# A nanobody against an ArnR1-like winged helix-turn-helix protein

The surface this nanobody covers spans two helices, a neighbouring loop and short strands of an ArnR1-like winged helix-turn-helix domain-containing protein from a Candidatus Bathyarchaeota archaeon. All structures, and the effects of all sequence changes, are computed rather than measured.

Target sequence: MRCFEENAGRVKTLRKHKRCCLKIMADILSVLTTRKNVRKTHIMYGANLSYTLLNRYLDEALNANLIRQNHDGYYKITSKGISFLNTYDSYIKKKEQVKEKIMEMNNKKSELQHLLSPQDI

Starting nanobody: QVQLVETGGGLVQAGGSLRLSCAASGNNFRPPKMGWYRQAPGKQRELVAAIALMGETEYADSVQGRFTISRDNAKNAVYLQMNSLTPEDTAVYFCNAWVVFDDEDNRQEDYWGQGTQVTVSS

Numbering runs sequentially along each chain, without an antibody scheme. Replacements are always in the binder, and each candidate is built from and compared with the incumbent, the best design so far.

## R30D, D102G and Q108Y

What happens when all three side chains change? Computed binding goes down sharply, and the candidate cannot be placed reliably. In the starting design, R30 touches target N86, D102 hydrogen-bonds to target S79, and Q108 to the backbone of target I77. Glycine cannot supply D102's bond, but no replacement can be singled out.

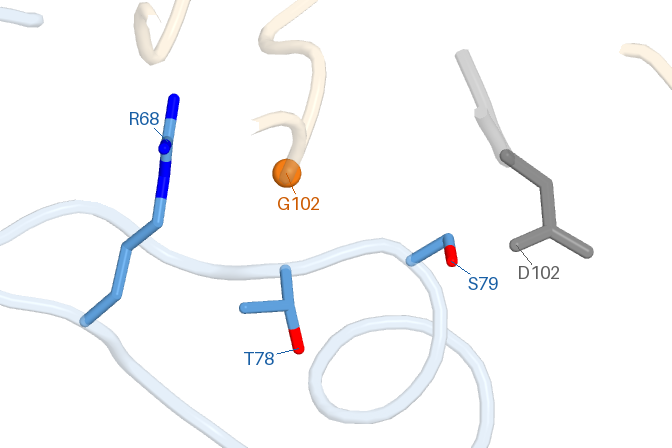
D102G overlaid on the incumbent's pose near target R68, T78 and S79, with the old side chain gray, the new orange and target residues blue. The close-ups each come from a single predicted structure, whose polar contacts are dashed; the discussion ignores those that don't recur across predictions.

## V100L, D105T and N106W

How does CDR3 take these replacements? They are predicted to impair binding severely, leaving the pose uncertain. V100 and N106 normally meet target T78, N106 bonds to the target S79 backbone, and D105's backbone bonds to target R68. Larger side chains may crowd this patch.

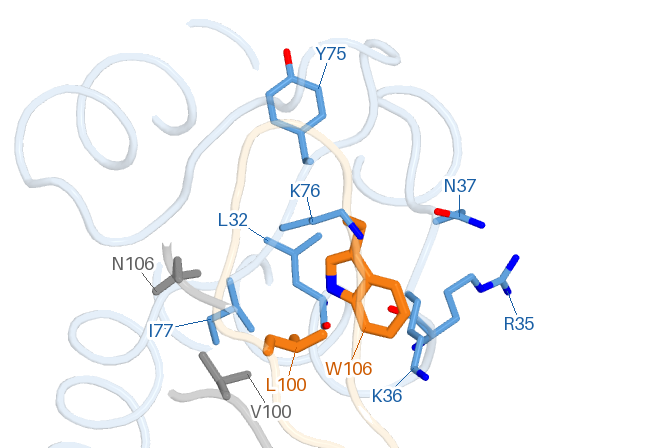
N106W and V100L overlaid on the incumbent's pose near target R35, K36, K76 and I77.

## D102Q and Q108V

What do glutamine and valine do here? They are predicted to destabilize the complex greatly, and no dependable pose emerges. The original side chains bond to target S79 and I77. Valine has no polar group to offer, and glutamine changes both reach and charge, so either could matter.

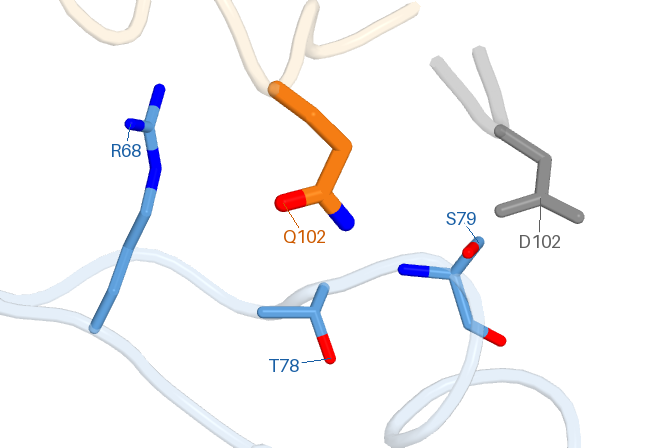
D102Q overlaid on the incumbent's pose near target R68, T78 and S79.

## N106R and D110G

What follows from a more positive CDR3? Computed binding falls steeply, with no trustworthy placement. Glycine removes D110's salt bridge to target K36, while arginine replaces N106 beside target T78 and S79. Added positive charge plausibly suits this basic region poorly.

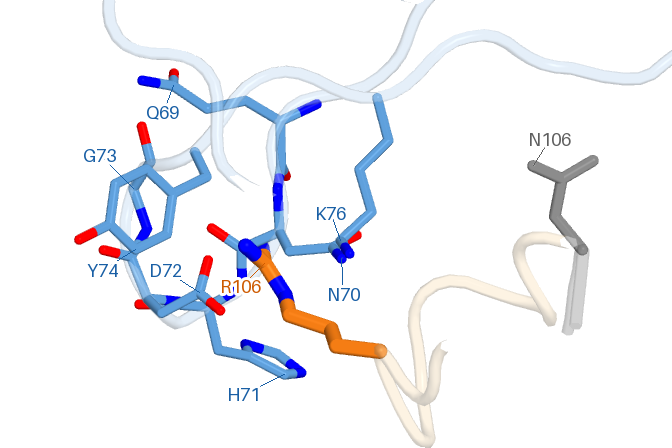
N106R overlaid on the incumbent's pose near target H71, D72, Y74 and K76.

## L53Y and M54L

How does this CDR2 pair fare? It is predicted to impair binding heavily, and the pose is unresolved. L53 rests against target L85, and M54 spans target S30, L85 and D89. Branched leucine may fit that span poorly, although the tyrosine arrives with it.

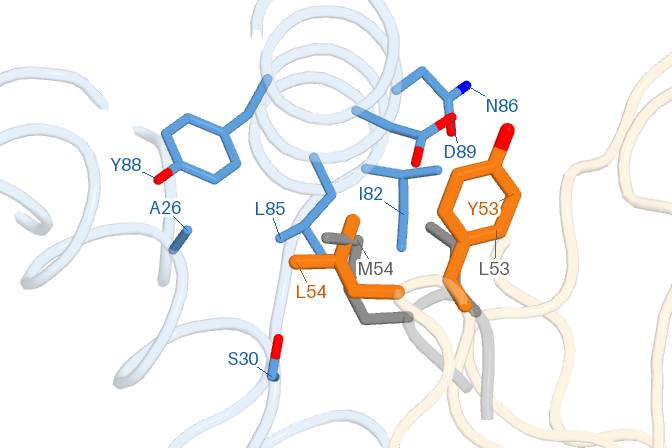
M54L and L53Y near target S30, L85, N86 and D89.

## P32H and V100I

What comes of enlarging these two residues? Computed binding drops far, and the model settles on no pose. Both originals touch target I82, with P32 also against target T33. Losing proline's rigidity may reshape CDR1.

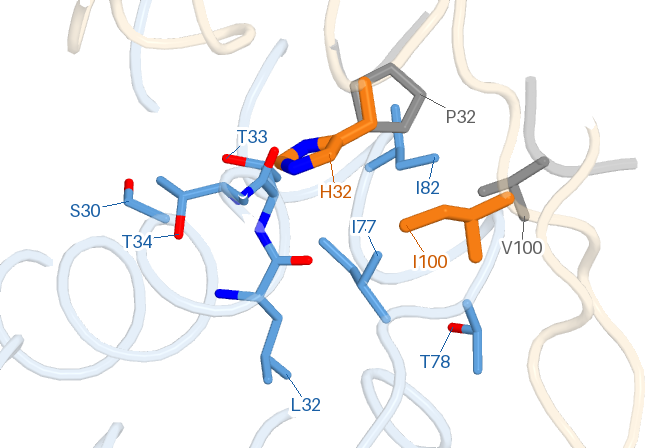
V100I and P32H overlaid on the incumbent's pose near target T33, I77, T78 and I82.

## P32S and V100H

And with serine and histidine at those positions? A large destabilization is predicted, again without a reliable pose. Two nonpolar neighbours of target I82 become polar, which could spoil their fit. Proline is also lost, as in the previous candidate.

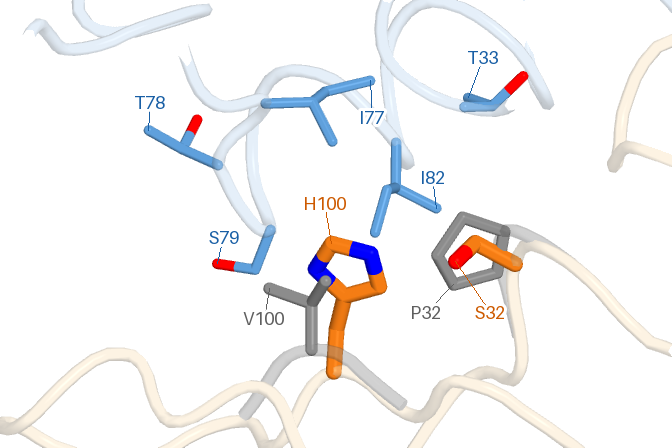
V100H and P32S overlaid on the incumbent's pose near target T33, T78 and I82.

## R30H, K33Y and L53Y

What do three new rings do? Computed binding is essentially unchanged, so the starting design remains the incumbent. Y53 extends beyond leucine's contact with target L85 to target T33, I82 and N86, hydrogen-bonding to N86 and, through its backbone, to T33. H30 meets target S79 and I82 instead of N86. Y33 loses lysine's bond to the target T34 backbone, and V100 leaves target I82. Gains and losses may cancel.

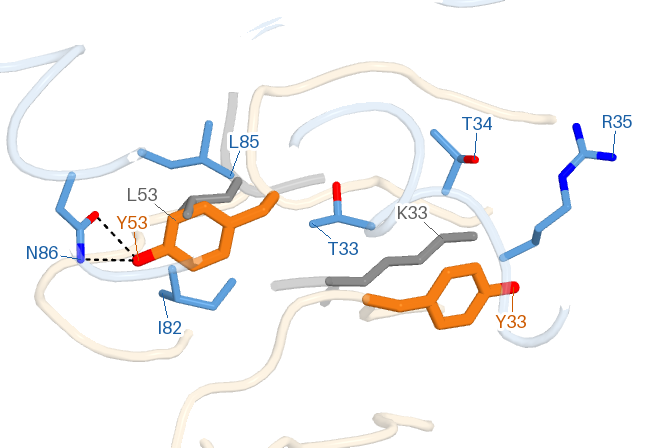
L53Y and K33Y near target T33, T34, I82 and N86.

## R30Q, P32N, A52V and D105W

How do these replacements across all three loops turn out? They are predicted to impair binding greatly, and the placement is unreliable. P32 and A52 both sit against target T33, where there may be little spare room. The changes beside target N86 and R68 could also contribute.

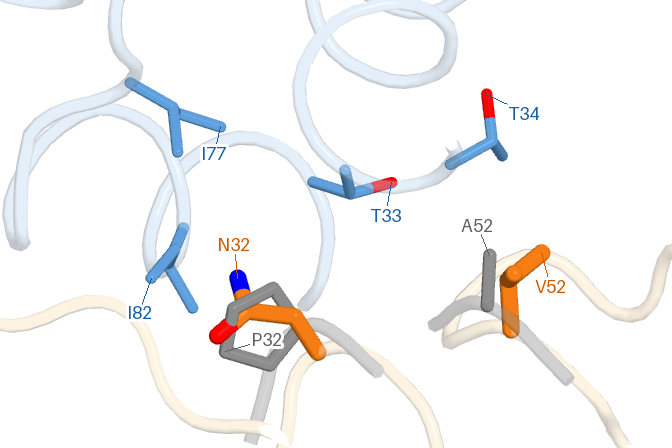
P32N and A52V near target T33, T34, I77 and I82.

## K33L, M54R and N106D

What does rearranging the charges do? Computed binding goes up, and this candidate becomes the incumbent. R54 keeps methionine's contacts with target S30 and L85, adding a hydrogen bond to S30 and a salt bridge to target D89. D106 retains asparagine's contacts and pairs with target R68. L33 still touches target T34, without lysine's bond. Complementary charges probably outweigh the few contacts lost, though no replacement is tested alone.

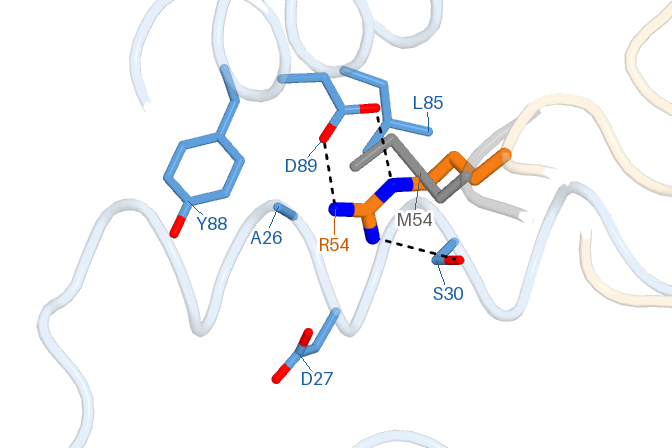
M54R near target D27, S30, L85 and D89.

## R30N, P31I, L53Y and W98I

How does the new incumbent respond to this set? The replacements are predicted to improve binding, and all four are carried forward. L53 now touches only target T33, whereas Y53 adds target I82 and N86, with a hydrogen bond to N86. N30 stays against target I82 but loses the bond arginine makes to target S83 in this background. I98 keeps tryptophan's contact with target K36, and position 31 has no persistent partner before or after. Tyrosine is a plausible contributor, but its earlier appearances brought no gain, so context seems to matter.

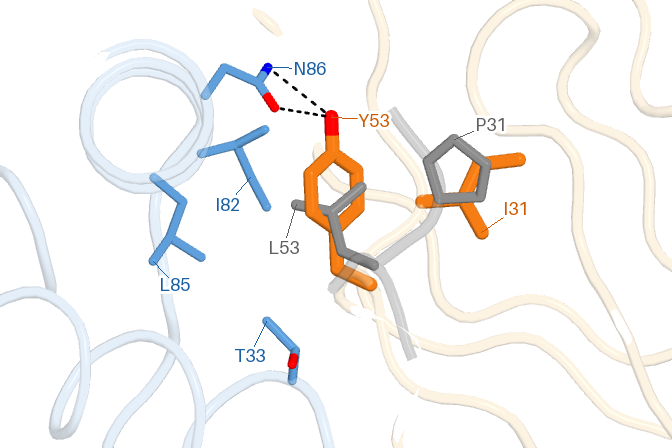
L53Y and P31I near target T33, I82, L85 and N86.

## L33I, Y53L, D105I and D106E

What happens with these swaps, including leucine's return at 53? Computed binding goes down markedly. L53 keeps only target T33, giving up tyrosine's contacts with target I82 and N86, and I105 loses the backbone bond to target R68. I33 adds target T33 and E106 adds a bond to target S79, apparently too little to compensate.

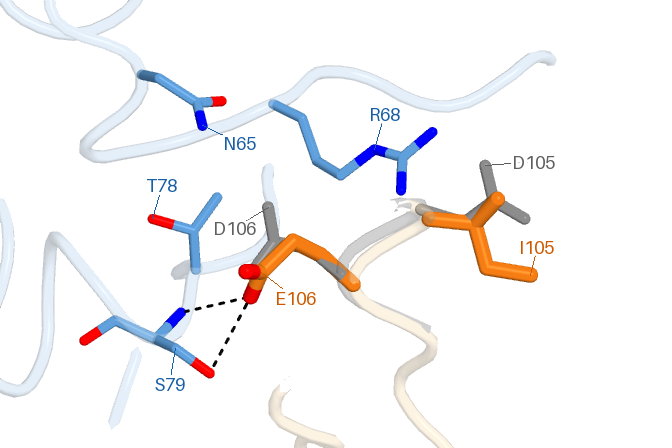
D106E and D105I near target N65, R68, T78 and S79.

## I98P, F101Y, D106S and D110V

What is the effect of recasting CDR3 this way? The complex is predicted to be strongly destabilized. P98 and V110 both lose target K36, including D110's salt bridge, although binder N96 picks up a hydrogen bond there. S106 keeps its hold on target T78 and S79, and Y101, like phenylalanine, only grazes S79. Removing two acids and putting proline into the loop may both be costly.

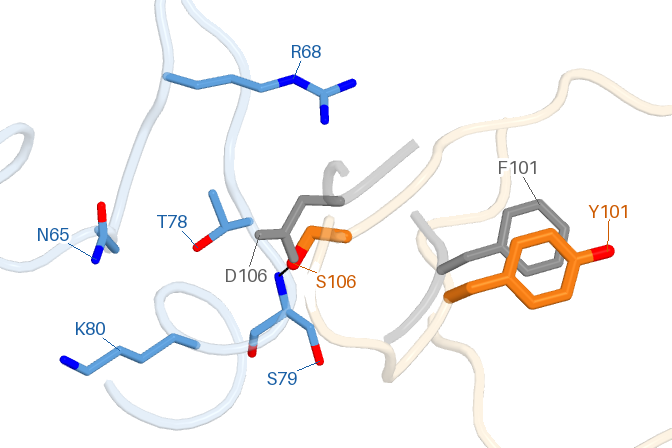
D106S and F101Y near target R68, T78, S79 and K80.

## Y53I and V100M

How do isoleucine and methionine fare? They are predicted to impair binding substantially. M100 spreads from target T78 onto I77, S79 and I82, but I53 retains only target T33. Losing tyrosine's ring and its bond to target N86 is a likely cause, and the extra contacts at 100 do not rescue the candidate.

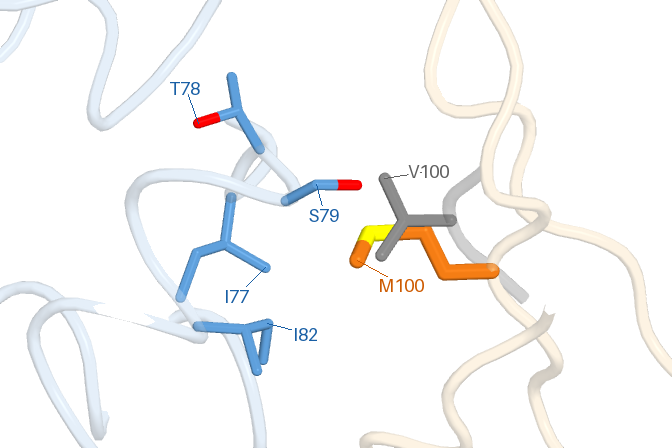
V100M near target I77, T78, S79 and I82.

## N30R, L33K and R54L

What about two original residues together with leucine at 54? Computed binding goes down a long way. R30 and K33 regain their bonds to target S83 and the target T34 backbone. However, L54 touches target D89 without being able to form a salt bridge, and Y53 loses its bond to target N86. These CDR2 losses probably dominate.

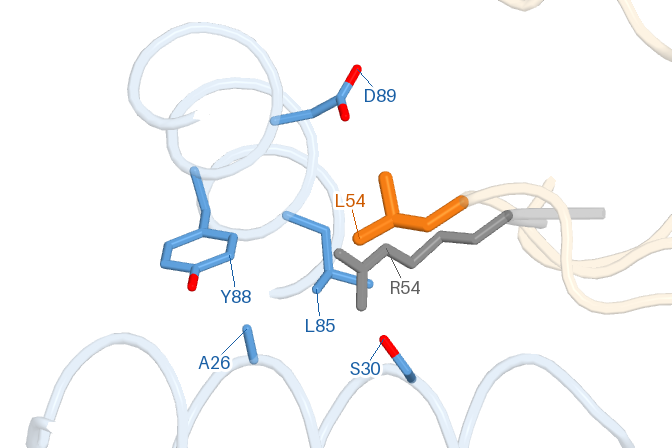
R54L near target S30, L85, Y88 and D89.

## V100I and D105G

What do one added carbon and one removed side chain do? They are predicted to stabilize the complex, making this the incumbent. I100 reaches target I77 as well as T78. G105 gives up the backbone bond to target R68, while D102 and D106 gain bonds to target S79, and R54 to target S30. Glycine may let the loop settle better. V100I also appeared in an earlier unsuccessful pair, which points suspicion there toward P32H.

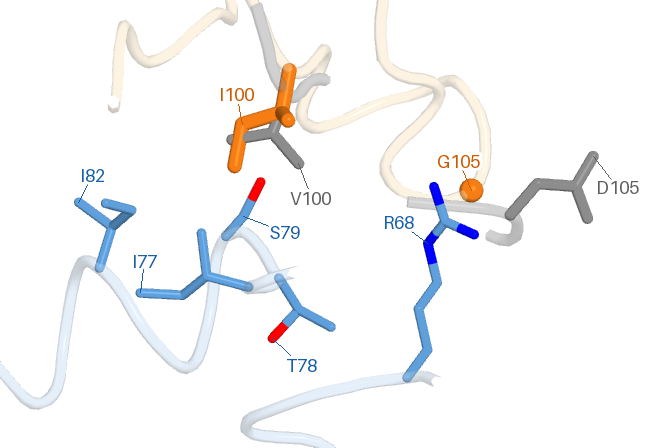
V100I and D105G near target R68, I77, T78 and I82.

## R54F, I100V and G105D

What if that pair is reversed and phenylalanine takes position 54? Computed binding falls sharply, and the incumbent stays. F54 keeps target L85 but loses both the bond to target S30 and the bridge to target D89. V100 trades target I77 for I82, and D105 scarcely reaches target R68. Apart from R54F this is the previous incumbent, so the size of the drop suggests that arginine matters.

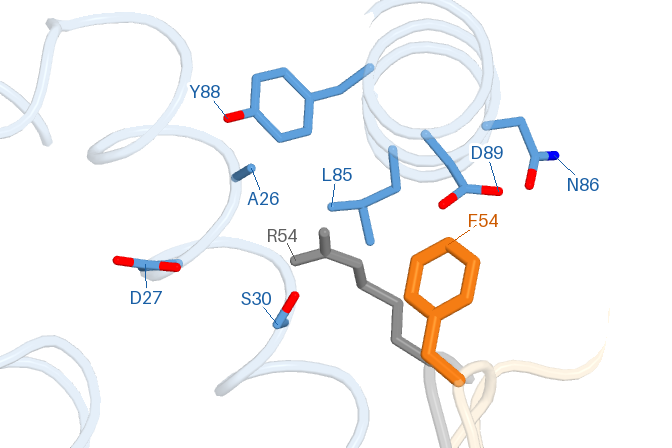
R54F near target S30, L85, Y88 and D89.

## The resulting design

The best design is the V100I and D105G candidate, with a confidently modelled interface and predicted binding far above the start. Altogether it carries R30N, P31I, K33L, L53Y, M54R, W98I, V100I, D105G and N106D.

Final nanobody: QVQLVETGGGLVQAGGSLRLSCAASGNNFNIPLMGWYRQAPGKQRELVAAIAYRGETEYADSVQGRFTISRDNAKNAVYLQMNSLTPEDTAVYFCNAIVIFDDEGDRQEDYWGQGTQVTVSS

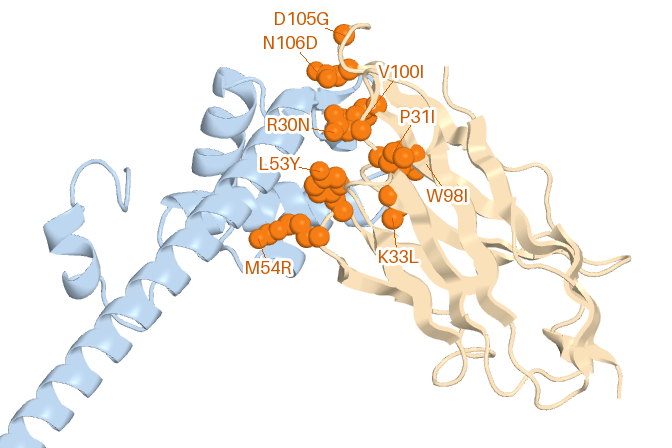
The whole final complex, with the target pale blue, the binder pale orange and side chains that differ from the start as orange spheres.

## What the target wants from a binder

In CDR2, the predictions favor arginine at 54, joining target S30 and D89, and tyrosine at 53, covering target T33 and I82 while bonding to N86. In CDR1, they favor proline at 32 against target T33 and I77, with leucine at 33 against T34 and R35. In CDR3, they favor isoleucine at 100 on target I77 and T78, paired with glycine at 105, and aspartates at 102 and 106 for target S79 and at 110 for K36.

Candidates that lose P32, remove those acids, or trade Y53 or R54 for purely nonpolar residues all have much weaker predicted binding. Because replacements always come in groups, these preferences remain inferences.